# Design review: a minibinder against nucleoside 2-deoxyribosyltransferase

Target, nucleoside 2-deoxyribosyltransferase from Pseudomonadota: MSEQQRKPVVFIAGPMTGYHNFNREEFNAEARILEDRGFTVLNPAILPDGLRHDQYLQITLAMLAQADAVFLLNGWENSVGATREFDRADELGLLFLYQDWESVSIAVLRKRNPVVEVNHA

Starting binder, 65 residues: SIEEVALEKAKGASPGFAELIAMAYKNKLMKLVIEGKISLTPEEIEEKYRSALEKIEEVIRESNQ

Computed backbone of the complex, before any changes:
């Protein structure tokens, strides 16, 4: 596709570990909504089980690096991976989308200090 | 302003980016409200989103002529 005709690319970030079915239903639901709006979606929930945490993170950071925007699911603050992706997206200058007011409120808490565990207990 | 930033991002963008840029602008308004830097109701935020989307679409059209 030419640069002028390409669809925007959106990466979905959110909590997986500790959630029912690794939160795949929520990721997949949002991916469908975003696809219906005309975006190309990079959805971590398509990745198979069985990788190490560091392998997943390397893959998802590579997906993120190809995105125009990151979409933050509610609860993203509960995920080390999602908070790493949030901070990286900020470094890359990506557009930020939020599932709703809850996920925005968390971003405000982090402010200009992207590593929350470093800046407070 | 965050609207000016959104319009700048729209220059030369493909038509499919208008909605993405407008959604991001709306989320930035939400952040400013939560931070106490501006005071807008949810309805006013939606109105600003729709107004910005129209402006973004116009910038994209003009940039791609």
């Amino acid at each position: 596709m030419s640069e002028q005709q390409r669809k925007p690319v959106v990466f979905i970030a959110g909590p997986m570990t500790g959630y029912h079915n690794f939160n795949r239903e929520e990721f997949n639901a949002e991916a469908r909504i975003l696809e219906d709006r005309g975006f190309t979606v990079l959805n971590p929930a398509i990745l198979p089980d069985g990788l190490r945490h560091d392998q997943y993170l390397q893959i998802t950071l590579a997906m993120l690096a190809q995105a125009d925007a990151v979409f933050l699911l509610n609860g993203w603050e509960n995920s080390v991976g999602a908070t790493r992706e949030f901070d990286r997206a900020d470094e890359l200058g990506l557009l930020f989308l939020y599932q709703d007011w809850e996920s925005v409120s968390i971003a405000v808490l982090r402010k200009r200090n992207p590593v929350v565990e470093v800046n407070h207990a | 302003s965050i609207e000016e930033v959104a319009l700048e991002k729209a220059k030369g963008a493909s038509p499919g980016f208008a909605e993405l840029i407008a959604m991001a602008y709306k989320n930035k308004l939400m952040k400013l409200v939560i931070e106490g830097k501006i005071s807008l109701t949810p309805e006013e935020i939606e109105e600003k989103y729709r107004s910005a989307l129209e402006k973004i679409e116009e910038v994209i059209r003009e940039s791609n002529q």

The site on the target centred on a hydrophobic patch formed by strand residues Ala69, Leu95 and Leu97 and loop residues Pro8 and Phe39, with Gln4, Arg6, Arg37 and Asp68 at its polar rim. It continued past Tyr98 onto a helix bearing Trp101, Val104, Ser105 and Val108. The starting binder laid its second helix across this surface, with further contacts from Lys9 in its first helix, Ser14 in a loop and Ile45 in its third helix.

Nothing was measured in the laboratory: the structures and all effects on binding are a model's predictions. Each round applied substitutions to the baseline, meaning the best binder design up to that point.

Round 1. With p.Glu19Asp, predicted binding was stronger, and the variant became the baseline. Glu19, in the binder's second helix, had formed a salt bridge with target Arg37 and rested against target Phe39. Aspartate kept the salt bridge without the Phe39 contact, and binder Tyr49 gained a hydrogen bond to the same arginine. The shorter acid may have held Arg37 where both binder residues could reach it.

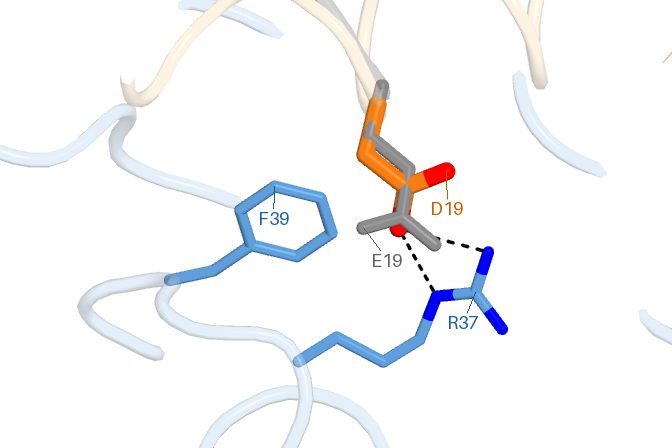
Binder p.Glu19Asp beside target Arg37 and Phe39, with the old side chain in gray, the new one in orange and target residues in blue. These views use one predicted model apiece and draw its polar contacts as dashes; a bond that most other predictions lack is treated as absent in the text.

Round 2. The pair p.Met30Lys + p.Lys31Glu was predicted to boost binding, and both substitutions were carried forward. Binder Lys30 lay against target Trp101 and Val104, as methionine had. At position 31, lysine had placed a positive charge near target Lys111. Glutamate formed a salt bridge there instead, kept the contacts with target Val104 and Val108, and added packing and a hydrogen bond with target Tyr98. Binder Asn27 lost its contact with target Leu97 and its hydrogen bond to the Tyr98 backbone, while binder Lys28 came near Lys111. The charge reversal was a plausible source of the gain, although this round did not separate the two substitutions.

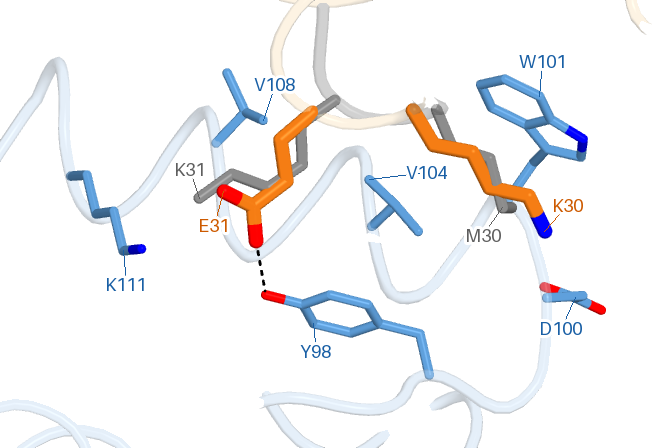
Binder p.Met30Lys + p.Lys31Glu with target Tyr98, Trp101, Val104, Val108 and Lys111.

Round 3. The p.Lys30Val variant was expected to be a much weaker binder and was set aside. Valine still touched target Trp101 and Val104, but binder Ile34, a helical turn away, lost its contact with Trp101. A short, beta-branched side chain is less suited to a helix than lysine, and it may have disturbed the packing around the tryptophan.

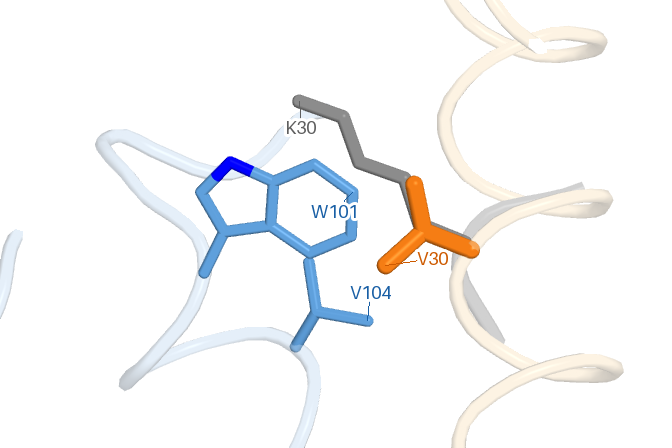
Binder p.Lys30Val next to target Trp101 and Val104.

Round 4. After p.Glu35Leu, predicted binding was far weaker, so the baseline stood. Binder Glu35 had contacted target Val108 and Arg112, with a backbone hydrogen bond to the latter. Leucine instead met target Leu109, Arg110 and Asn113 as the binder moved to a different pose. Binder Asp19 came away from target Phe39, and binder Asn27 from target Tyr98. A hydrophobic residue at this end of the helix may have favored another placement, whose new contacts did not make up for the old ones.

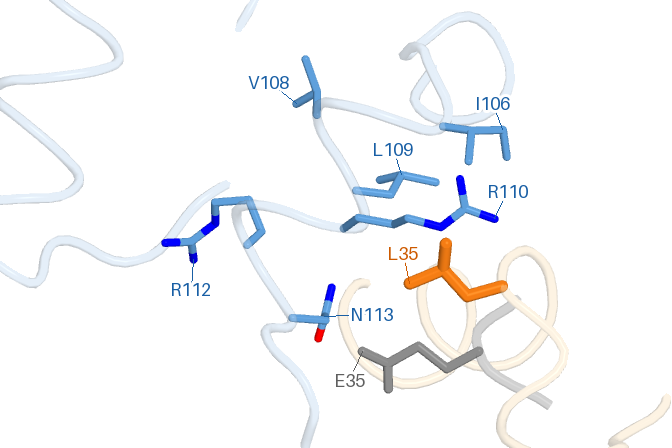
Binder p.Glu35Leu among target Val108, Leu109, Arg110, Arg112 and Asn113.

Round 5. The substitution p.Ile21Thr was predicted to diminish binding and was not kept. Binder Ile21 had only grazed target Leu95, and threonine made no consistent contact with the target. So small a change at the interface explained little. Isoleucine may have mattered more for the binder's own hydrophobic packing.

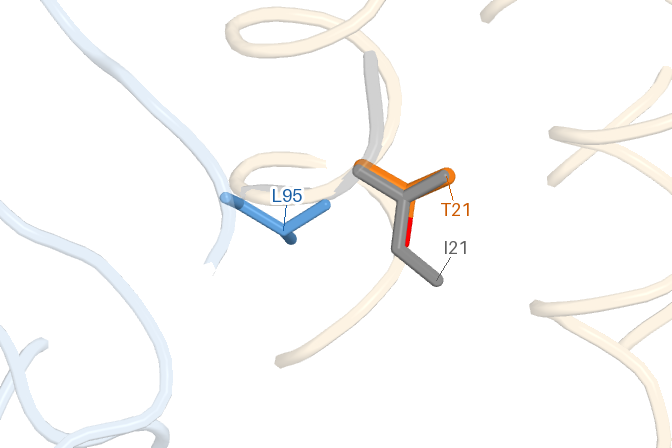
Binder p.Ile21Thr and target Leu95.

Round 6. With p.Phe17Leu, predicted binding was weaker, and phenylalanine stayed. Near the start of the binder's second helix, its ring had lain against target Arg6, Pro8 and Asp68. Leucine retained Pro8 and Asp68 but lost Arg6, suggesting that a smaller aliphatic group could not cover these loops as well as a broad, flat ring.

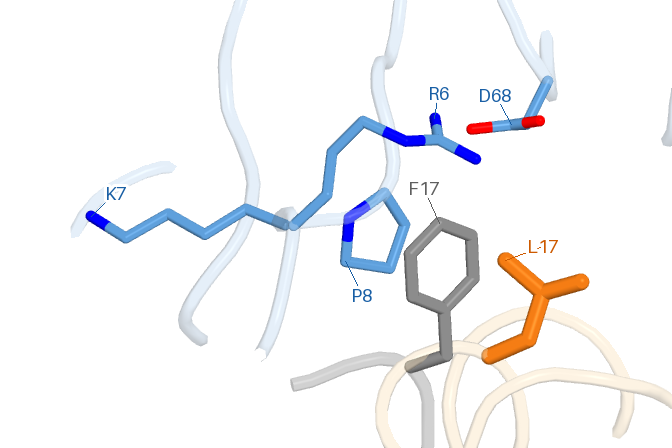
Binder p.Phe17Leu with target Arg6, Lys7, Pro8 and Asp68.

Round 7. Combining p.Lys30Phe + p.Glu31Tyr gave what was expected to be a far weaker binder, and neither was adopted. Binder Phe30 kept the contacts with target Trp101 and Val104. Tyr31, however, only brushed target Tyr98, giving up the glutamate's hydrogen bond, its packing against target Val104 and Val108, and its salt bridge with target Lys111. Binder Asn27 regained its hydrogen bond to the Tyr98 backbone. The losses at position 31 offered a likely explanation, but a cost from Phe30 could not be excluded.

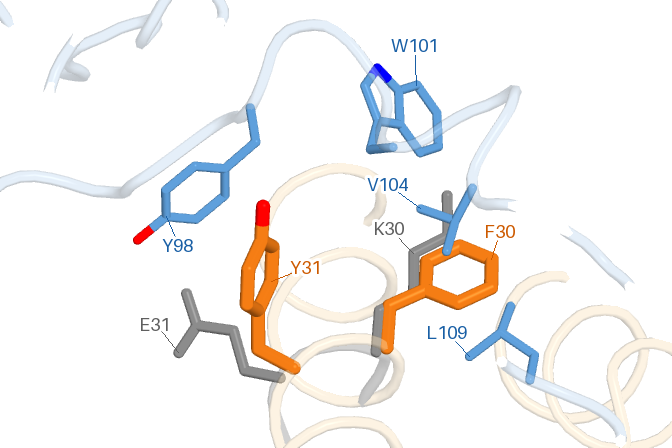
Binder p.Lys30Phe + p.Glu31Tyr with target Tyr98, Trp101, Val104 and Leu109, the old binder laid onto the new pose.

Round 8. On its own, p.Glu31Asp was predicted to diminish binding sharply, leaving the baseline unchanged. Aspartate touched only target Val108, and the interactions with target Tyr98, Val104 and Lys111 disappeared. Since the charge was the same, the result pointed to reach: glutamate's extra methylene probably brought the carboxylate to its partners.

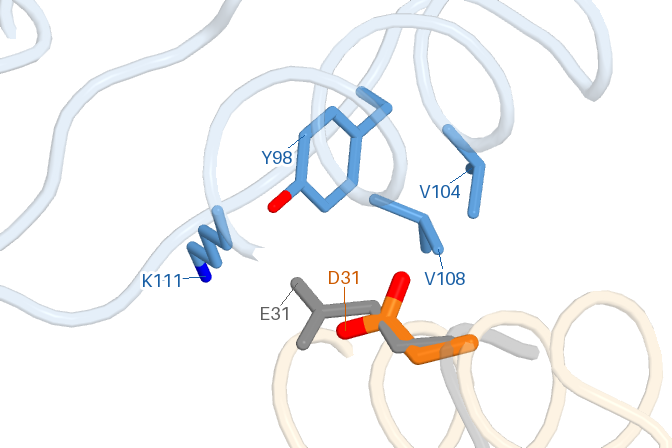
Binder p.Glu31Asp with target Tyr98, Val104, Val108 and Lys111.

Round 9. For p.Leu20Pro, predicted binding was much weaker, and the variant was dropped. Binder Leu20 had filled the target's hydrophobic patch, touching Pro8, Phe39, Ala69, Leu95 and Leu97. Proline reached only Pro8 and Phe39. Binder Phe17 also lost target Arg6, and binder Asp19 lost Phe39. Proline lacks the backbone amide hydrogen that a helix uses, so it probably distorted this segment as well as leaving the strand residues uncovered.

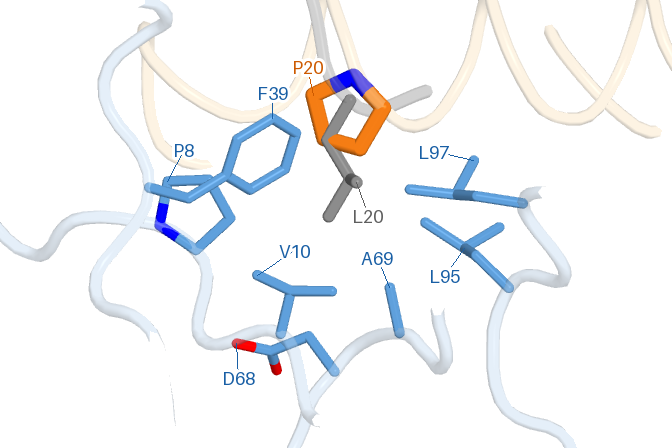
Binder p.Leu20Pro facing target Pro8, Phe39, Ala69, Leu95 and Leu97.

Round 10. The p.Lys30Gln variant was expected to be a weaker binder, so lysine remained. Glutamine preserved the contacts with target Trp101 and Val104, and binder Asn27 even recovered its contact with target Leu97 and its hydrogen bond to the backbone of target Tyr98. The contacts did not account for the outcome. Lysine's charge or longer aliphatic stem may have helped, since both glutamine and valine lacked them.

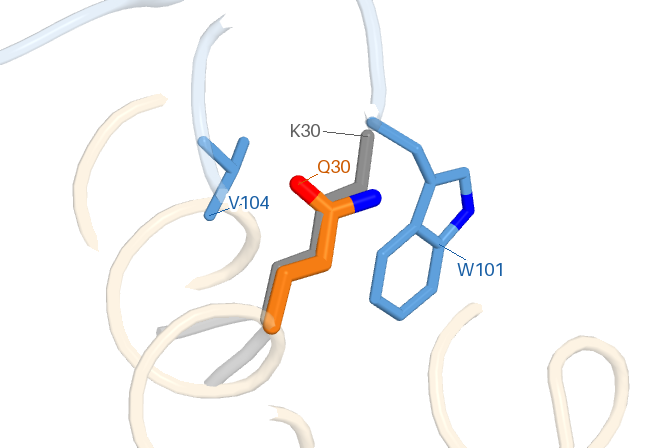
Binder p.Lys30Gln next to target Trp101 and Val104.

Round 11. Introducing p.Phe17His was predicted to diminish binding, and the baseline held. Histidine touched target Pro8 and formed a hydrogen bond with target Asp68, but no longer lay against target Arg6. Binder Asp19 and Ile34 also lost their contacts with target Phe39 and Val104, respectively. The new polar bond apparently did not compensate for a smaller, less hydrophobic ring.

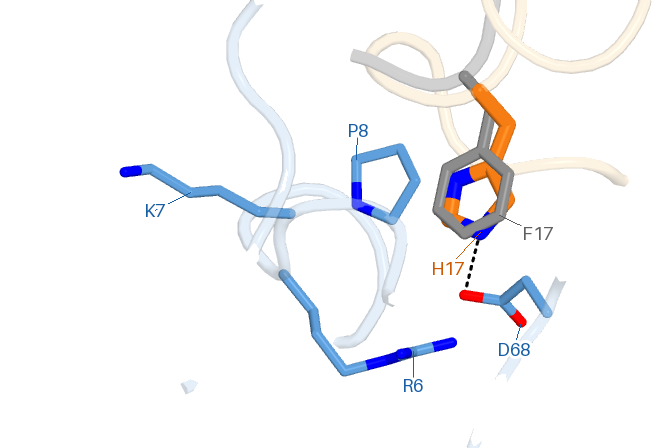
Binder p.Phe17His with target Arg6, Lys7, Pro8 and Asp68.

Round 12. With p.Asn27Trp, the design was expected to be a stronger binder and became the baseline. Asn27, midway along the binder's second helix, had contacted only target Tyr98. Tryptophan spread across target Leu97, Tyr98, Asp100 and Val104, and the large indole probably helped by covering the surface between the target's strand and helix. Binder Ser14 also gained a hydrogen bond to the backbone of target Gln4 and a contact with target Gln5. In exchange, binder Asp19, Lys30 and Ile45 lost target Phe39, Val104 and Trp101, respectively.

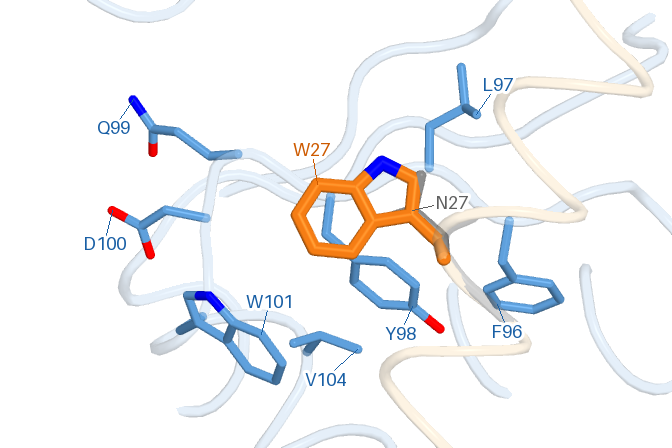
Binder p.Asn27Trp with target Leu97, Tyr98, Asp100, Val104 and their neighbors.

Round 13. After p.Ser14Asn, predicted binding was weaker than for the new baseline, and serine was retained. From the binder's loop, Ser14 had hydrogen-bonded to the backbones of target Gln4 and Arg6 and nestled against target Gln4 and Gln5. Asparagine kept only the bond to Gln4. The small hydroxyl seemed to fit this close approach to the target's backbone better than a longer amide.

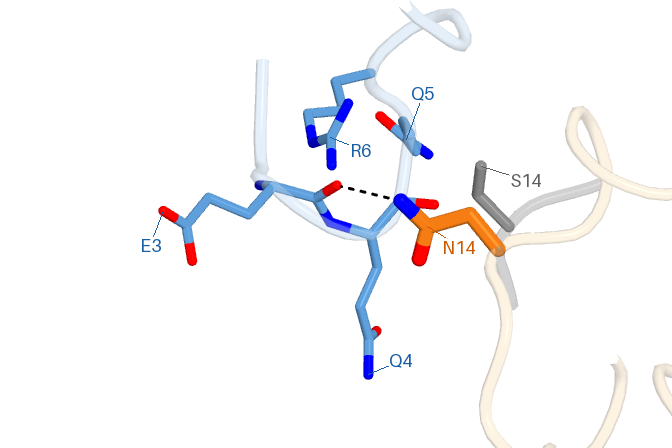
Binder p.Ser14Asn beside target Glu3, Gln4, Gln5 and Arg6.

Round 14. Tried again, now alongside binder Trp27, p.Glu31Asp made predicted binding far weaker and was discarded. Aspartate once more kept only target Val108, losing the hydrogen bond to target Tyr98, the contact with Val104 and the salt bridge with Lys111. In the binder's loop, Ser14 let go of target Gln4, while Pro15 met target Gln5. The tryptophan evidently had not removed the need for the longer acid.

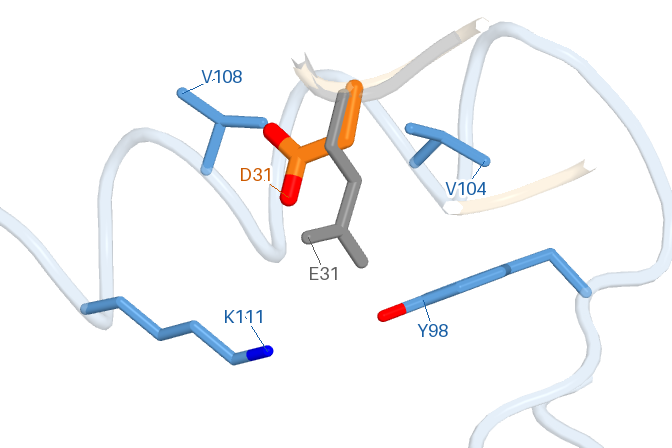
Binder p.Glu31Asp among target Tyr98, Val104, Val108 and Lys111.

Round 15. Together, p.Ala24Glu + p.Trp27Phe were predicted to diminish binding greatly, and neither was kept. Binder Glu24 still touched target Leu95 and added a hydrogen bond to the backbone of target Phe96. Phe27 retained target Leu97, Tyr98 and Val104 but not Asp100. Binder Lys9 and Ser14 lost their packing against target Leu95 and Gln4, respectively, although binder Ile45 regained target Trp101. The cost could have come from a charge beside the hydrophobic patch, from the smaller ring, or from both.

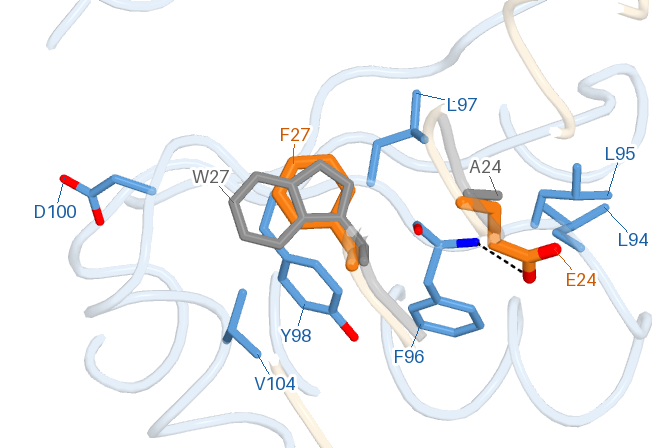
Binder p.Ala24Glu + p.Trp27Phe with target Leu95, Phe96, Leu97, Tyr98, Asp100 and Val104.

Round 16. The p.Phe17Ile variant was expected to be a much weaker binder and did not replace the baseline. Like leucine, isoleucine touched target Pro8 and Asp68 but missed Arg6. This time binder Ser14 also lost its hydrogen bonds to the backbones of target Gln4 and Arg6, along with its packing against Gln4. Beta branching may have unsettled the adjoining loop. Every replacement tried for Phe17 had lost the Arg6 contact.

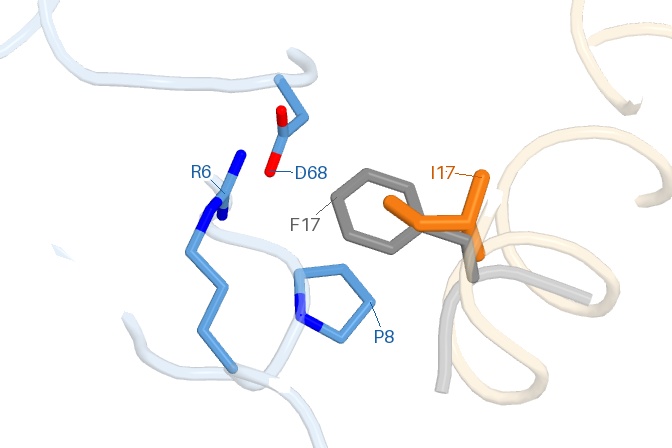
Binder p.Phe17Ile with target Arg6, Pro8 and Asp68.

Round 17. With p.Lys9Met, predicted binding was far weaker, so lysine stayed in the binder's first helix. Methionine still contacted target Leu95, but the binder settled in a different position, and its Ser14 lost the hydrogen bond to target Gln4 and the contact with target Gln5. Lysine's charged tip may have helped set the pose, though the contacts did not show how.

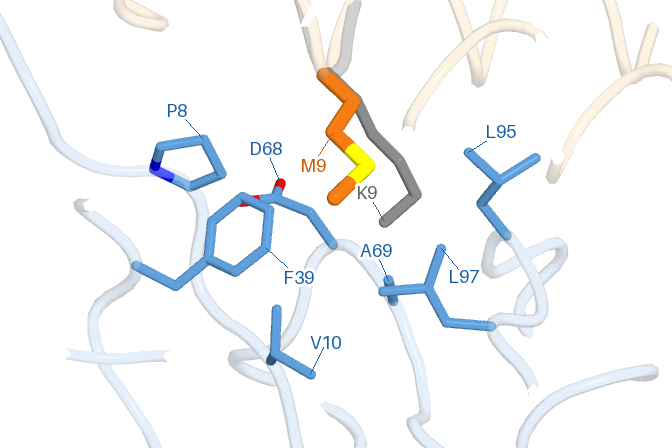
Binder p.Lys9Met with target Pro8, Phe39, Ala69, Leu95 and Leu97, the old binder laid onto the new pose.

Round 18. The pair p.Lys9Ala + p.Gly16Ala was predicted to diminish binding severely and was not adopted. Binder Lys9 had rested on target Leu95, while Gly16 in the second helix had made only glancing contact with target Pro8 and Phe39. The variant could not be placed reliably on the target, so its contacts offered no explanation. Shortening residue 9 and crowding at residue 16 were both possible causes.

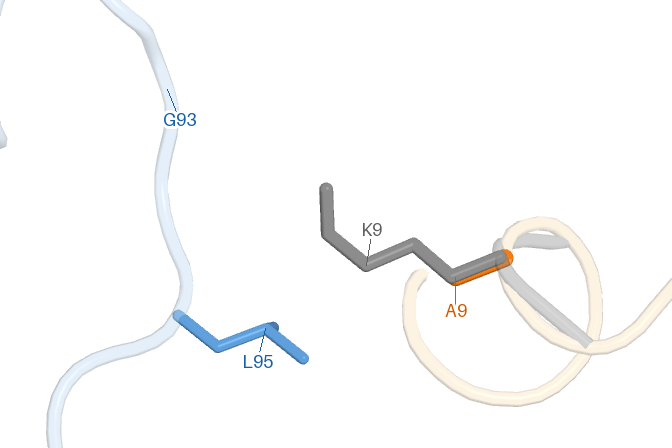
Binder p.Lys9Ala with target Gly93 and Leu95, the variant laid onto the earlier design's pose.

The best design overall was the baseline from round 12, carrying p.Glu19Asp + p.Asn27Trp + p.Met30Lys + p.Lys31Glu. Its predicted binding was much stronger than that of the starting binder, and its interface was modelled with confidence.

Final binder: SIEEVALEKAKGASPGFADLIAMAYKWKLKELVIEGKISLTPEEIEEKYRSALEKIEEVIRESNQ

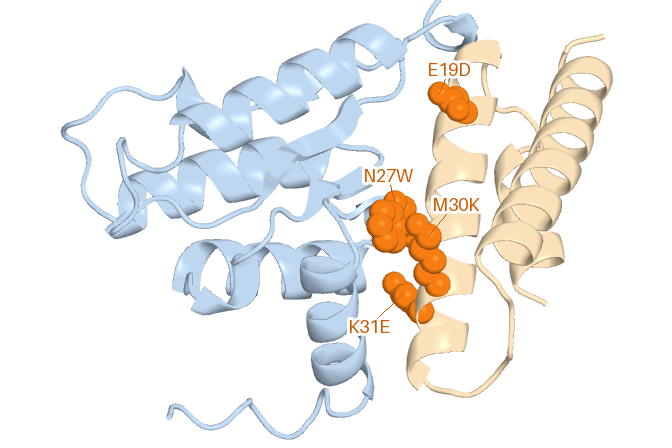
The whole final complex, with the target in pale blue, the binder in pale orange and the side chains that differ from the start as orange spheres.

For this target, the predictions favored a binder helix with a hydrophobic face flanked by acids of particular lengths. That face needed a broad, nonpolar ring at Phe17 against target Arg6 and Pro8, Leu20 in the central patch, and Trp27 spanning target Leu97 to Val104. Binder Met23 and Ile34 added packing but were never varied. The shorter Asp19 was preferred opposite target Arg37, and the longer Glu31 opposite target Tyr98 and Lys111. Around these, the predictions favored a small hydroxyl at binder position 14, lysine at 9 and 30, isoleucine at 21 and glutamate at 35.

The predictions argued against proline at binder position 20, aliphatic or more polar replacements at 17, a shortened acid at 31, valine or glutamine at 30, and the hydrophobic replacements at 9 and 35 that moved the pose. Binder Ala16, Glu24, Phe27, Phe30 and Tyr31 appeared only in pairs with much weaker predicted binding, so they warranted caution, although their individual effects remained unknown.